The target is a Bacillaceae protein containing an RNA polymerase sigma-70 region 2 domain. Its site is mostly helical and mixes hydrophobic side chains with charged ones.

Target sequence: MIMKDIRNTDFQLILDQYKNMIHYHIHRMKIRDPHDEFLQEGIMALFLACNGYDETKGDFNAYVSRMIRFRLIDYLRKIIREQEKVDLLINETHTLAVIQEEEDLMEKQEFWDKIKQLLTDKQYKWVYWKIKHDLTIKEIAHIEDTTEDAVKNWGREAKRKLKEQPFIMECRGK

The starting design is a 65-residue minibinder with two helices: SEDRRLILILAYIYAEAEKEQLSKYLEQLKKKGDSSKELIDVIEKKMEKYSKEMESYVKKMKELD

This is the structural model for those sequences.
């Protein structure tokens, strides 16, 4: 589904296409939903995803799935924090593990998103090739159809910017 | 140097993320019960490769200290 079609499509049609995805996420989180409160949160997440989606967000299905998961996790956190409706949780220990797992995934995605935002497209390409594939300057220049001097500059500037970032230089996970 | 440390940190974080993705995929395959043993073996070997790379990166970072 392309972005323009999404914005011009009746929301009910979009909901019909994605309702099973919402049910899937509720089921995966082991939640009893007798009054459709979680379904309503999922529907709101879908609506917000449709309004906030653009091509920079990546694949629409992946974006929608992420928005649904985040909103359901946020609602679960409110239930646990306020100690209301905890009987909706089939297994609280399992639910807490799911919440932690989703937050860890979101943190990893935000890490690389922050790096991408700090760099120009060219500087990010240097990071991509150097870190993920350990290519030489010559190899990167060949793949990107540019000069070795340009690639050297991309790398120099990328390293300068990234070394200034505590979220990178202090990140050990431990 | 800080350049070398930066590269090692990013490489470690990348390997950790890839290993975690494979771990989740492996968990899904084992849940199905009928998944190919050959595919599971390939994934497990790939996860072990990332684990060894992560250990190497930590060792190299300690050598810079």

All structures and outcomes here are computed predictions, not measurements. Every substitution is in the binder, and each trial is made on the current lead and compared with it.

Does binding weaken with E to P at position 2, I to N at 7 and I to L at 13? Yes, predicted binding falls, so the starting design stays. Binder I13 rests against target F111, W112 and C171, while positions 2 and 7 only graze the site. The variant cannot be placed reliably, so its contacts cannot identify the cause.

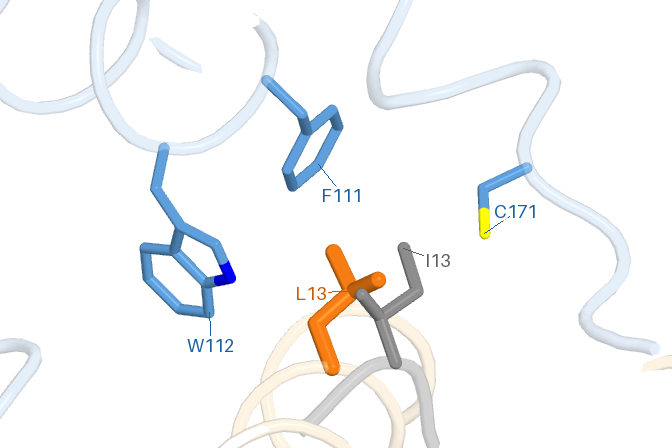
I to L at position 13 beside target F111, W112 and C171, with the old side chain gray, the new one orange and the target's residues blue. Dashes in these pictures mark polar contacts in a single prediction; the text follows the consensus of the predictions, so the two can differ.

Are A to K at position 11, Y to I at 14 and M to I at 61 worth keeping? Yes, predicted binding improves, and this becomes the current lead. Binder K11 gains a salt bridge to target D134. Binder I14 keeps the tyrosine's contacts with target I131 and K132 and adds F111 and W112, while position 61 only brushes the target. The pose shifts too, so charge pairing and hydrophobic fit may both contribute.

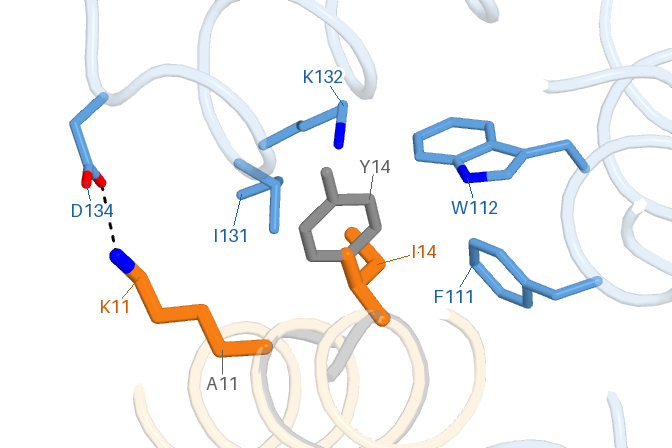
Y to I at position 14 and A to K at 11 near target F111, W112, I131, K132 and D134, with the old binder laid onto the new pose.

Would K to H at position 46 and K to Q at 60 make the complex more or less stable? Less stable, in the prediction. Binder H46 trades a salt bridge to target E41 for a hydrogen bond and packing against Q40, E41 and M44. Position 60 has no lasting contact either way. Binder L10 loses target L162, but the cause of the decline is unclear.

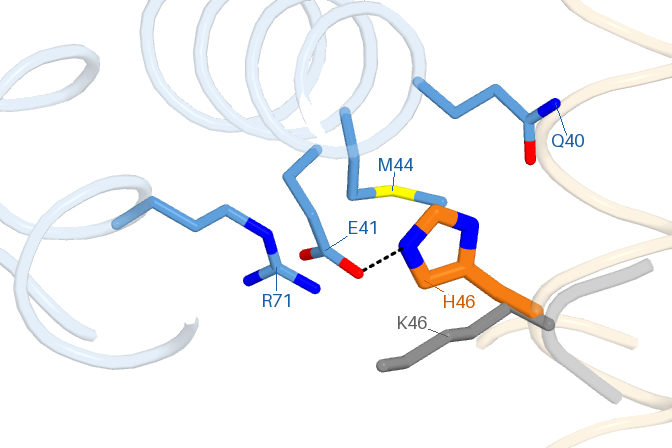
K to H at position 46 among target Q40, E41, M44 and R71.

Which way does binding move with Y to N at position 12 and K to Y at 46? Sharply downward, as modelled, with no dependable pose. Binder Y12's ring, which lies on target C171 and G173, is removed along with the charge that pairs with target E41. Either loss could matter.

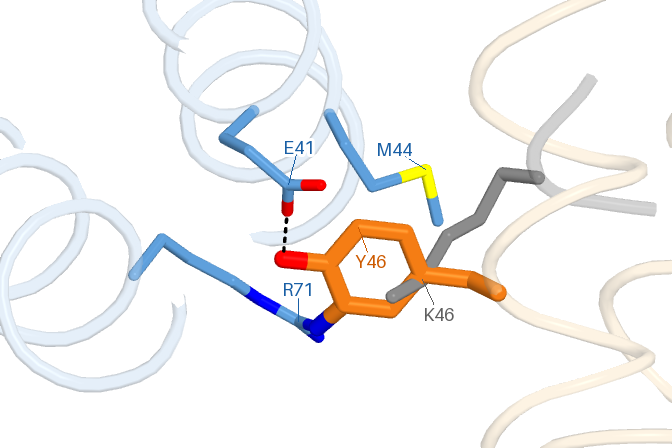
K to Y at position 46 near target E41, M44 and R71.

Does binding drop after D to S at position 3 and K to A at 45? Yes, it is predicted to drop steeply, and the binder's placement becomes uncertain. Binder D3 forms salt bridges with target K159 and K163, which serine cannot make. Since binder K45 hardly meets the target, the lost acid is the likelier cause.

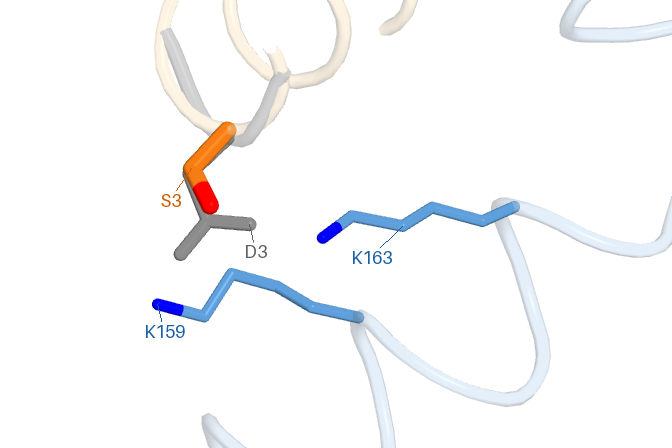
D to S at position 3 near target K159 and K163, with the variant laid onto the earlier pose.

Would E to H at position 18 and Y to V at 25 be worth adopting? No, computed binding declines. Binder E18 pairs with target K132, and binder Y25 covers target F47 and L48. Neither replacement holds a contact and the pose shifts, suggesting that the charge, the ring's reach or both are useful.

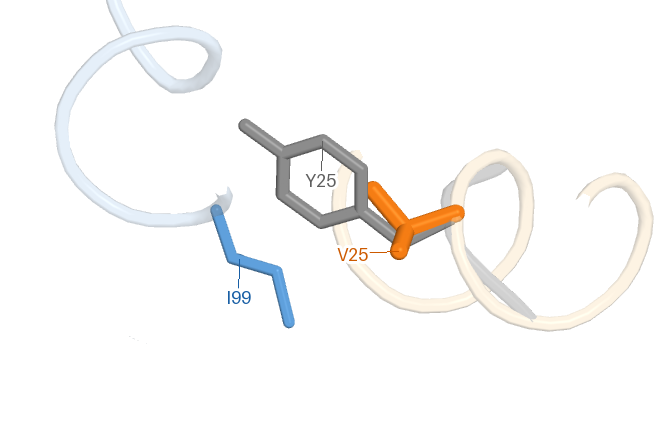
Y to V at position 25 with target I99, the old binder laid onto the new pose.

Is the complex more or less stable with L to E at position 6 and Q to N at 21? Far less stable in the prediction, with no trustworthy pose. Binder L6 nestles against target K159, L162 and K163, whereas binder Q21 is peripheral. Burying an acid beside the target's leucine may be costly despite the nearby lysines.

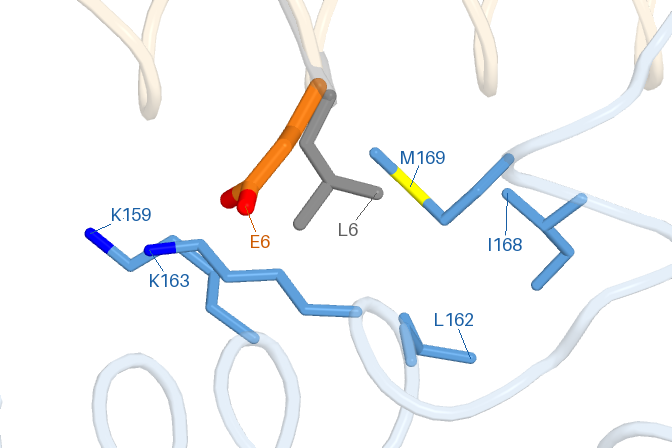
L to E at position 6 near target K159, L162 and K163, with the variant laid onto the earlier pose.

Where does binding go with A to S at position 17, V to T at 42 and K to R at 49? Predicted binding goes down. In a shifted pose, binder S17 meets target K108, but position 42 leaves target Q40 and I43, and position 49 loses its hydrogen bond to target Y75. A looser second helix may be responsible.

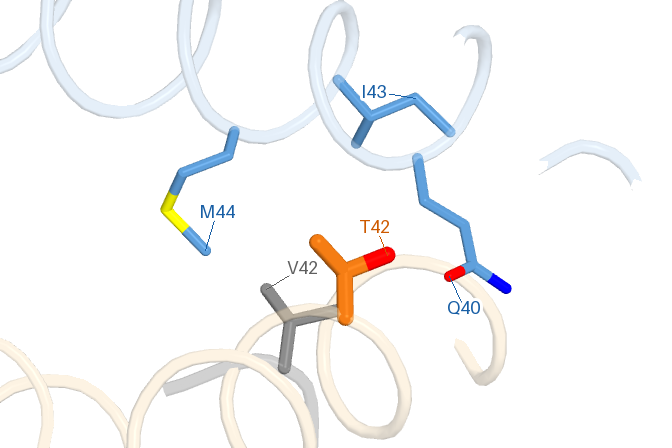
V to T at position 42 near target Q40, I43 and M44.

Does binding fall with I to L at position 13 and K to H at 46? No, it is predicted to rise, giving a new current lead. Binder L13 keeps the contacts with target F111, I168 and C171. Binder H46 swaps the salt bridge to target E41 for a hydrogen bond and lies against Q40 and M44, perhaps also easing repulsion from target R71. Binder K49 now pairs with target E41. Both substitutions appear in earlier losing trials, so their companions evidently matter.

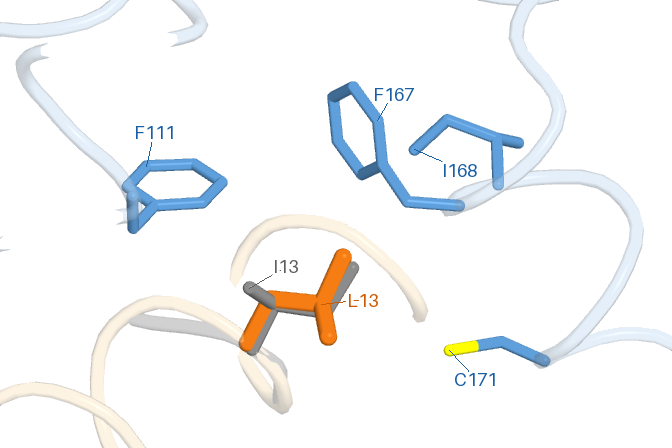
I to L at position 13 among target F111, F167, I168 and C171.

Do L to V at position 6 and H to F at 46 deserve a place? No, modelled binding declines. Binder V6 keeps target K159 and K163 but loses L162. Binder F46 touches the same residues as histidine but cannot hydrogen-bond to target E41. Either loss might explain the result.

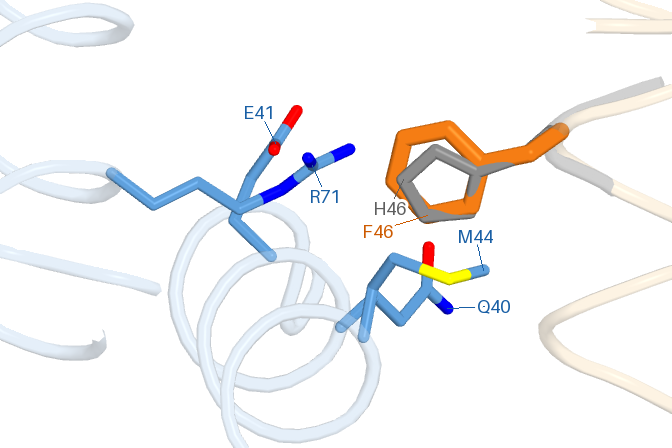
H to F at position 46 among target Q40, E41, M44 and R71.

Would L to V at position 6 and I to S at 9 leave the complex more or less stable? More stable, as computed, and both enter the current lead. This time binder V6 retains target L162 and adds I168. Binder S9 stays against target I168 and C171 and gains a hydrogen bond to the I168 backbone. Binder E2 and R5 also reach target M169, so the two smaller side chains together may let the helix settle better.

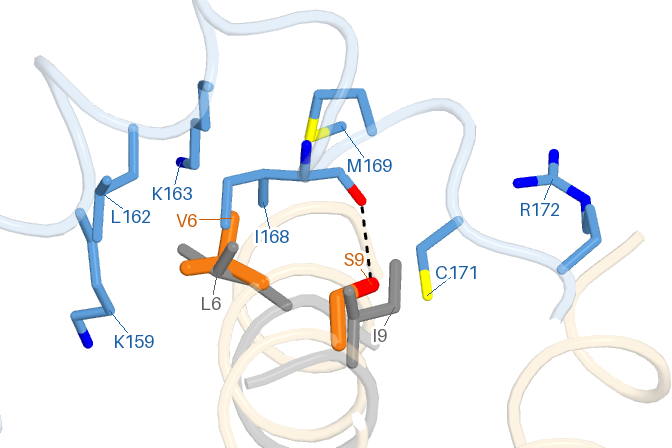
L to V at position 6 and I to S at 9 near target L162, I168, M169 and C171.

Which direction does binding take with E to D at position 2 and K to R at 49? It stays about level in the prediction, and the current lead stands. Both substitutions preserve charge. Binder D2 still touches target K163 and M169, and binder R49 still pairs with target E41, adding contact with Y75 to no clear benefit.

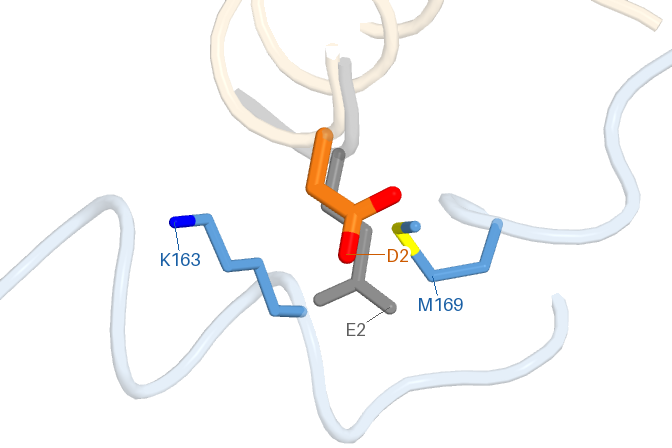
E to D at position 2 beside target K163 and M169.

Is binding reduced by Y to E at position 12 and Y to I at 25? Yes, the predicted loss is large. Position 12 lets go of target C171 and G173, while position 25 keeps target F47 but loses L48. Broad aromatic rings probably cover these surfaces better, though neither tyrosine is tested alone.

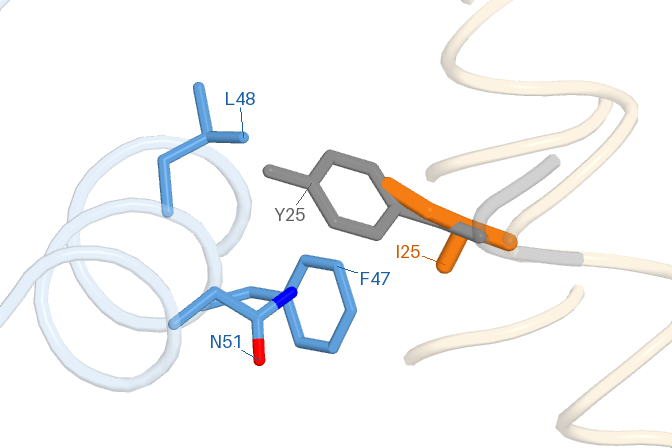
Y to I at position 25 near target F47, L48 and N51.

Is there reason to keep D to Q at position 34 and V to T at 42? Not especially: predicted binding barely changes, and neither is kept. In the binder's loop, Q34 replaces a like-charge encounter with target D10 by packing. Binder T42 retains target Q40, I43 and M44, suggesting that its valine-like shape suffices here.

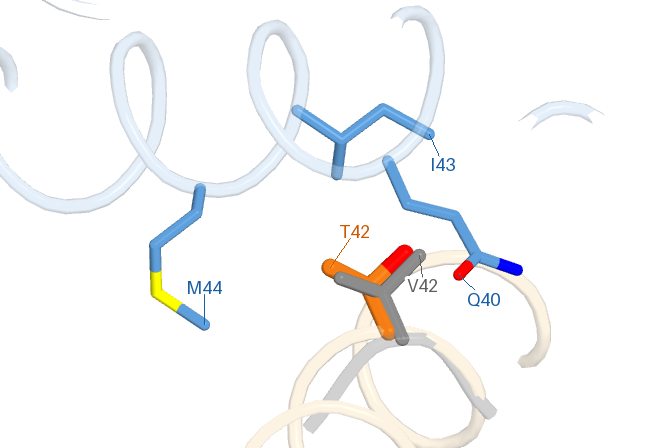
V to T at position 42 beside target Q40, I43 and M44.

How stable is the complex with S to N at position 9, L to Y at 10 and K to N at 45? Much less stable, as modelled. Binder L10 sits among target F111, V127, I131, L162 and I168, a hydrophobic pocket probably too tight for tyrosine. The pose shifts and positions 9 and 10 both disengage. A new hydrogen bond from binder N45 to target Q40 does not compensate.

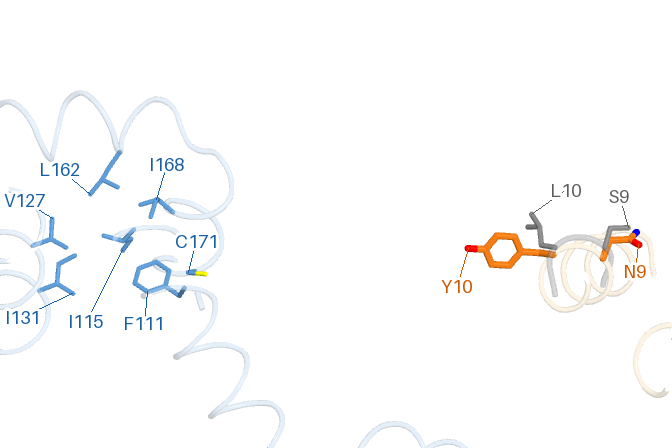
L to Y at position 10 and S to N at 9 near target F111, V127, I131, L162 and I168.

Which way does binding go with S to A at position 9 and V to A at 58? Computed binding stays roughly flat, leaving the current lead in place. Binder A9 loses the hydrogen bond but still touches target I168 and C171, and binder A58 loosens contact with target R172. Small size may therefore matter more at position 9 than the hydroxyl.

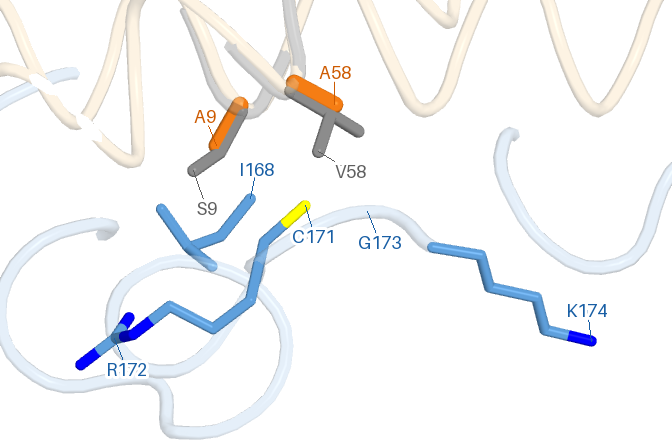
S to A at position 9 and V to A at 58 near target I168, C171 and R172.

Does binding weaken after A to D at position 17 and V to A at 58? Yes, greatly, in the prediction. Binder A58 again only skims the target and is tolerated in the previous trial, which points to position 17. There aspartate presses a charge against target F111, which alanine only brushes, and binder E2 and R5 lose target M169.

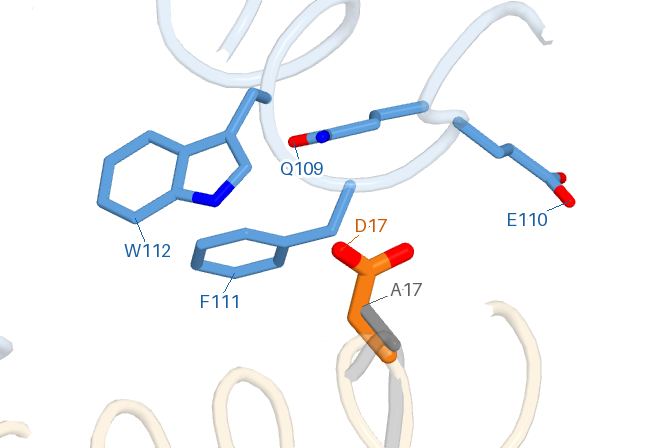
A to D at position 17 near target Q109, E110, F111 and W112.

Are K to R at position 11 and I to V at 14 worth adopting? No, expected binding declines. Binder R11 keeps the salt bridge to target D134 and adds I131, while binder V14 has the same neighbours as isoleucine. Binder L29 loses target F47, but the contacts offer no clear explanation.

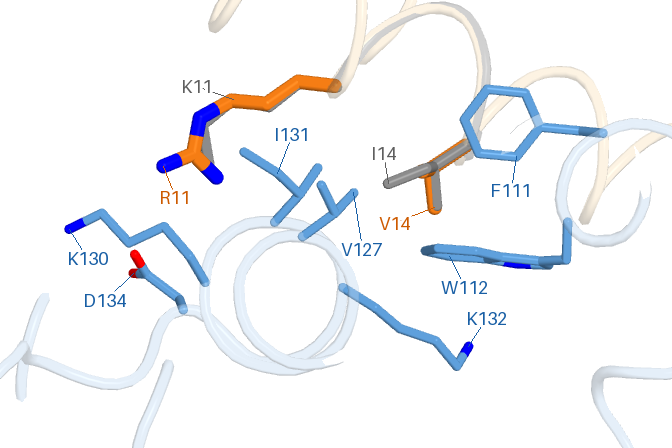
I to V at position 14 and K to R at 11 near target F111, W112, I131, K132 and D134.

Would E to N at position 2 and E to P at 38 raise or lower the complex's stability? They lower its predicted stability. Binder N2 keeps its neighbours, but position 38 loses a salt bridge to target K19 and packing against L15 and I43. Proline, which may also disturb the helix, is the likelier cause.

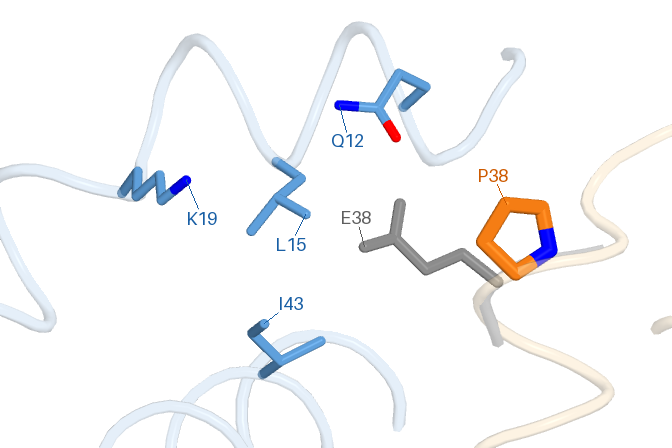
E to P at position 38 near target Q12, L15, K19 and I43.

The best design comes from the eleventh trial and is predicted to bind far better than the start, with a confidently modelled interface. Its new residues are V6, S9, K11, L13, I14, H46 and I61.

Final sequence: SEDRRVILSLKYLIAEAEKEQLSKYLEQLKKKGDSSKELIDVIEKHMEKYSKEMESYVKKIKELD

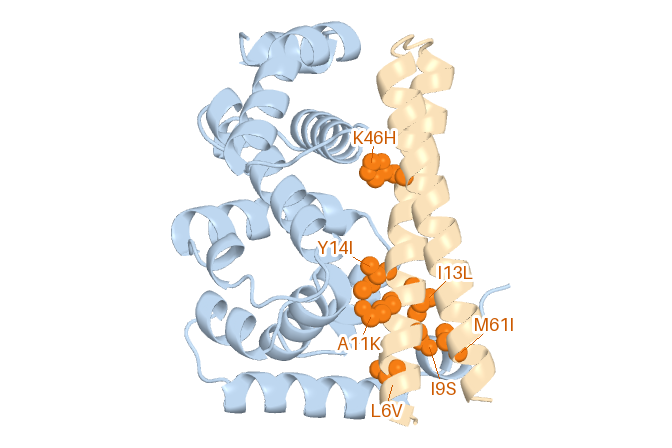
The whole final complex, with the target pale blue, the binder pale orange and side chains that differ from the start as orange spheres.

The predictions favor an aliphatic core on the binder's first helix: V6, L10, L13 and I14 against the target surface formed by F111, W112, I131, L162 and I168. Beside it they favor small residues at binder positions 9 and 17, and tyrosines at 12 and 25 to cover target C171 and F47 respectively. Complementary charges surround this core, with binder D3 facing target K159 and K163, binder K11 facing target D134, and binder E18 facing target K132.

On the second helix, they favor an acid at position 38 for target K19, valine or threonine at 42, and histidine at 46 with a positive charge at 49 for target E41. Since substitutions come in groups, these preferences are inferences. On the same basis, the predictions argue against acids at binder positions 6, 12 and 17, a bulky ring at 10, proline at 38, and removing the tyrosines at 12 and 25 or the acids that meet the target's lysines.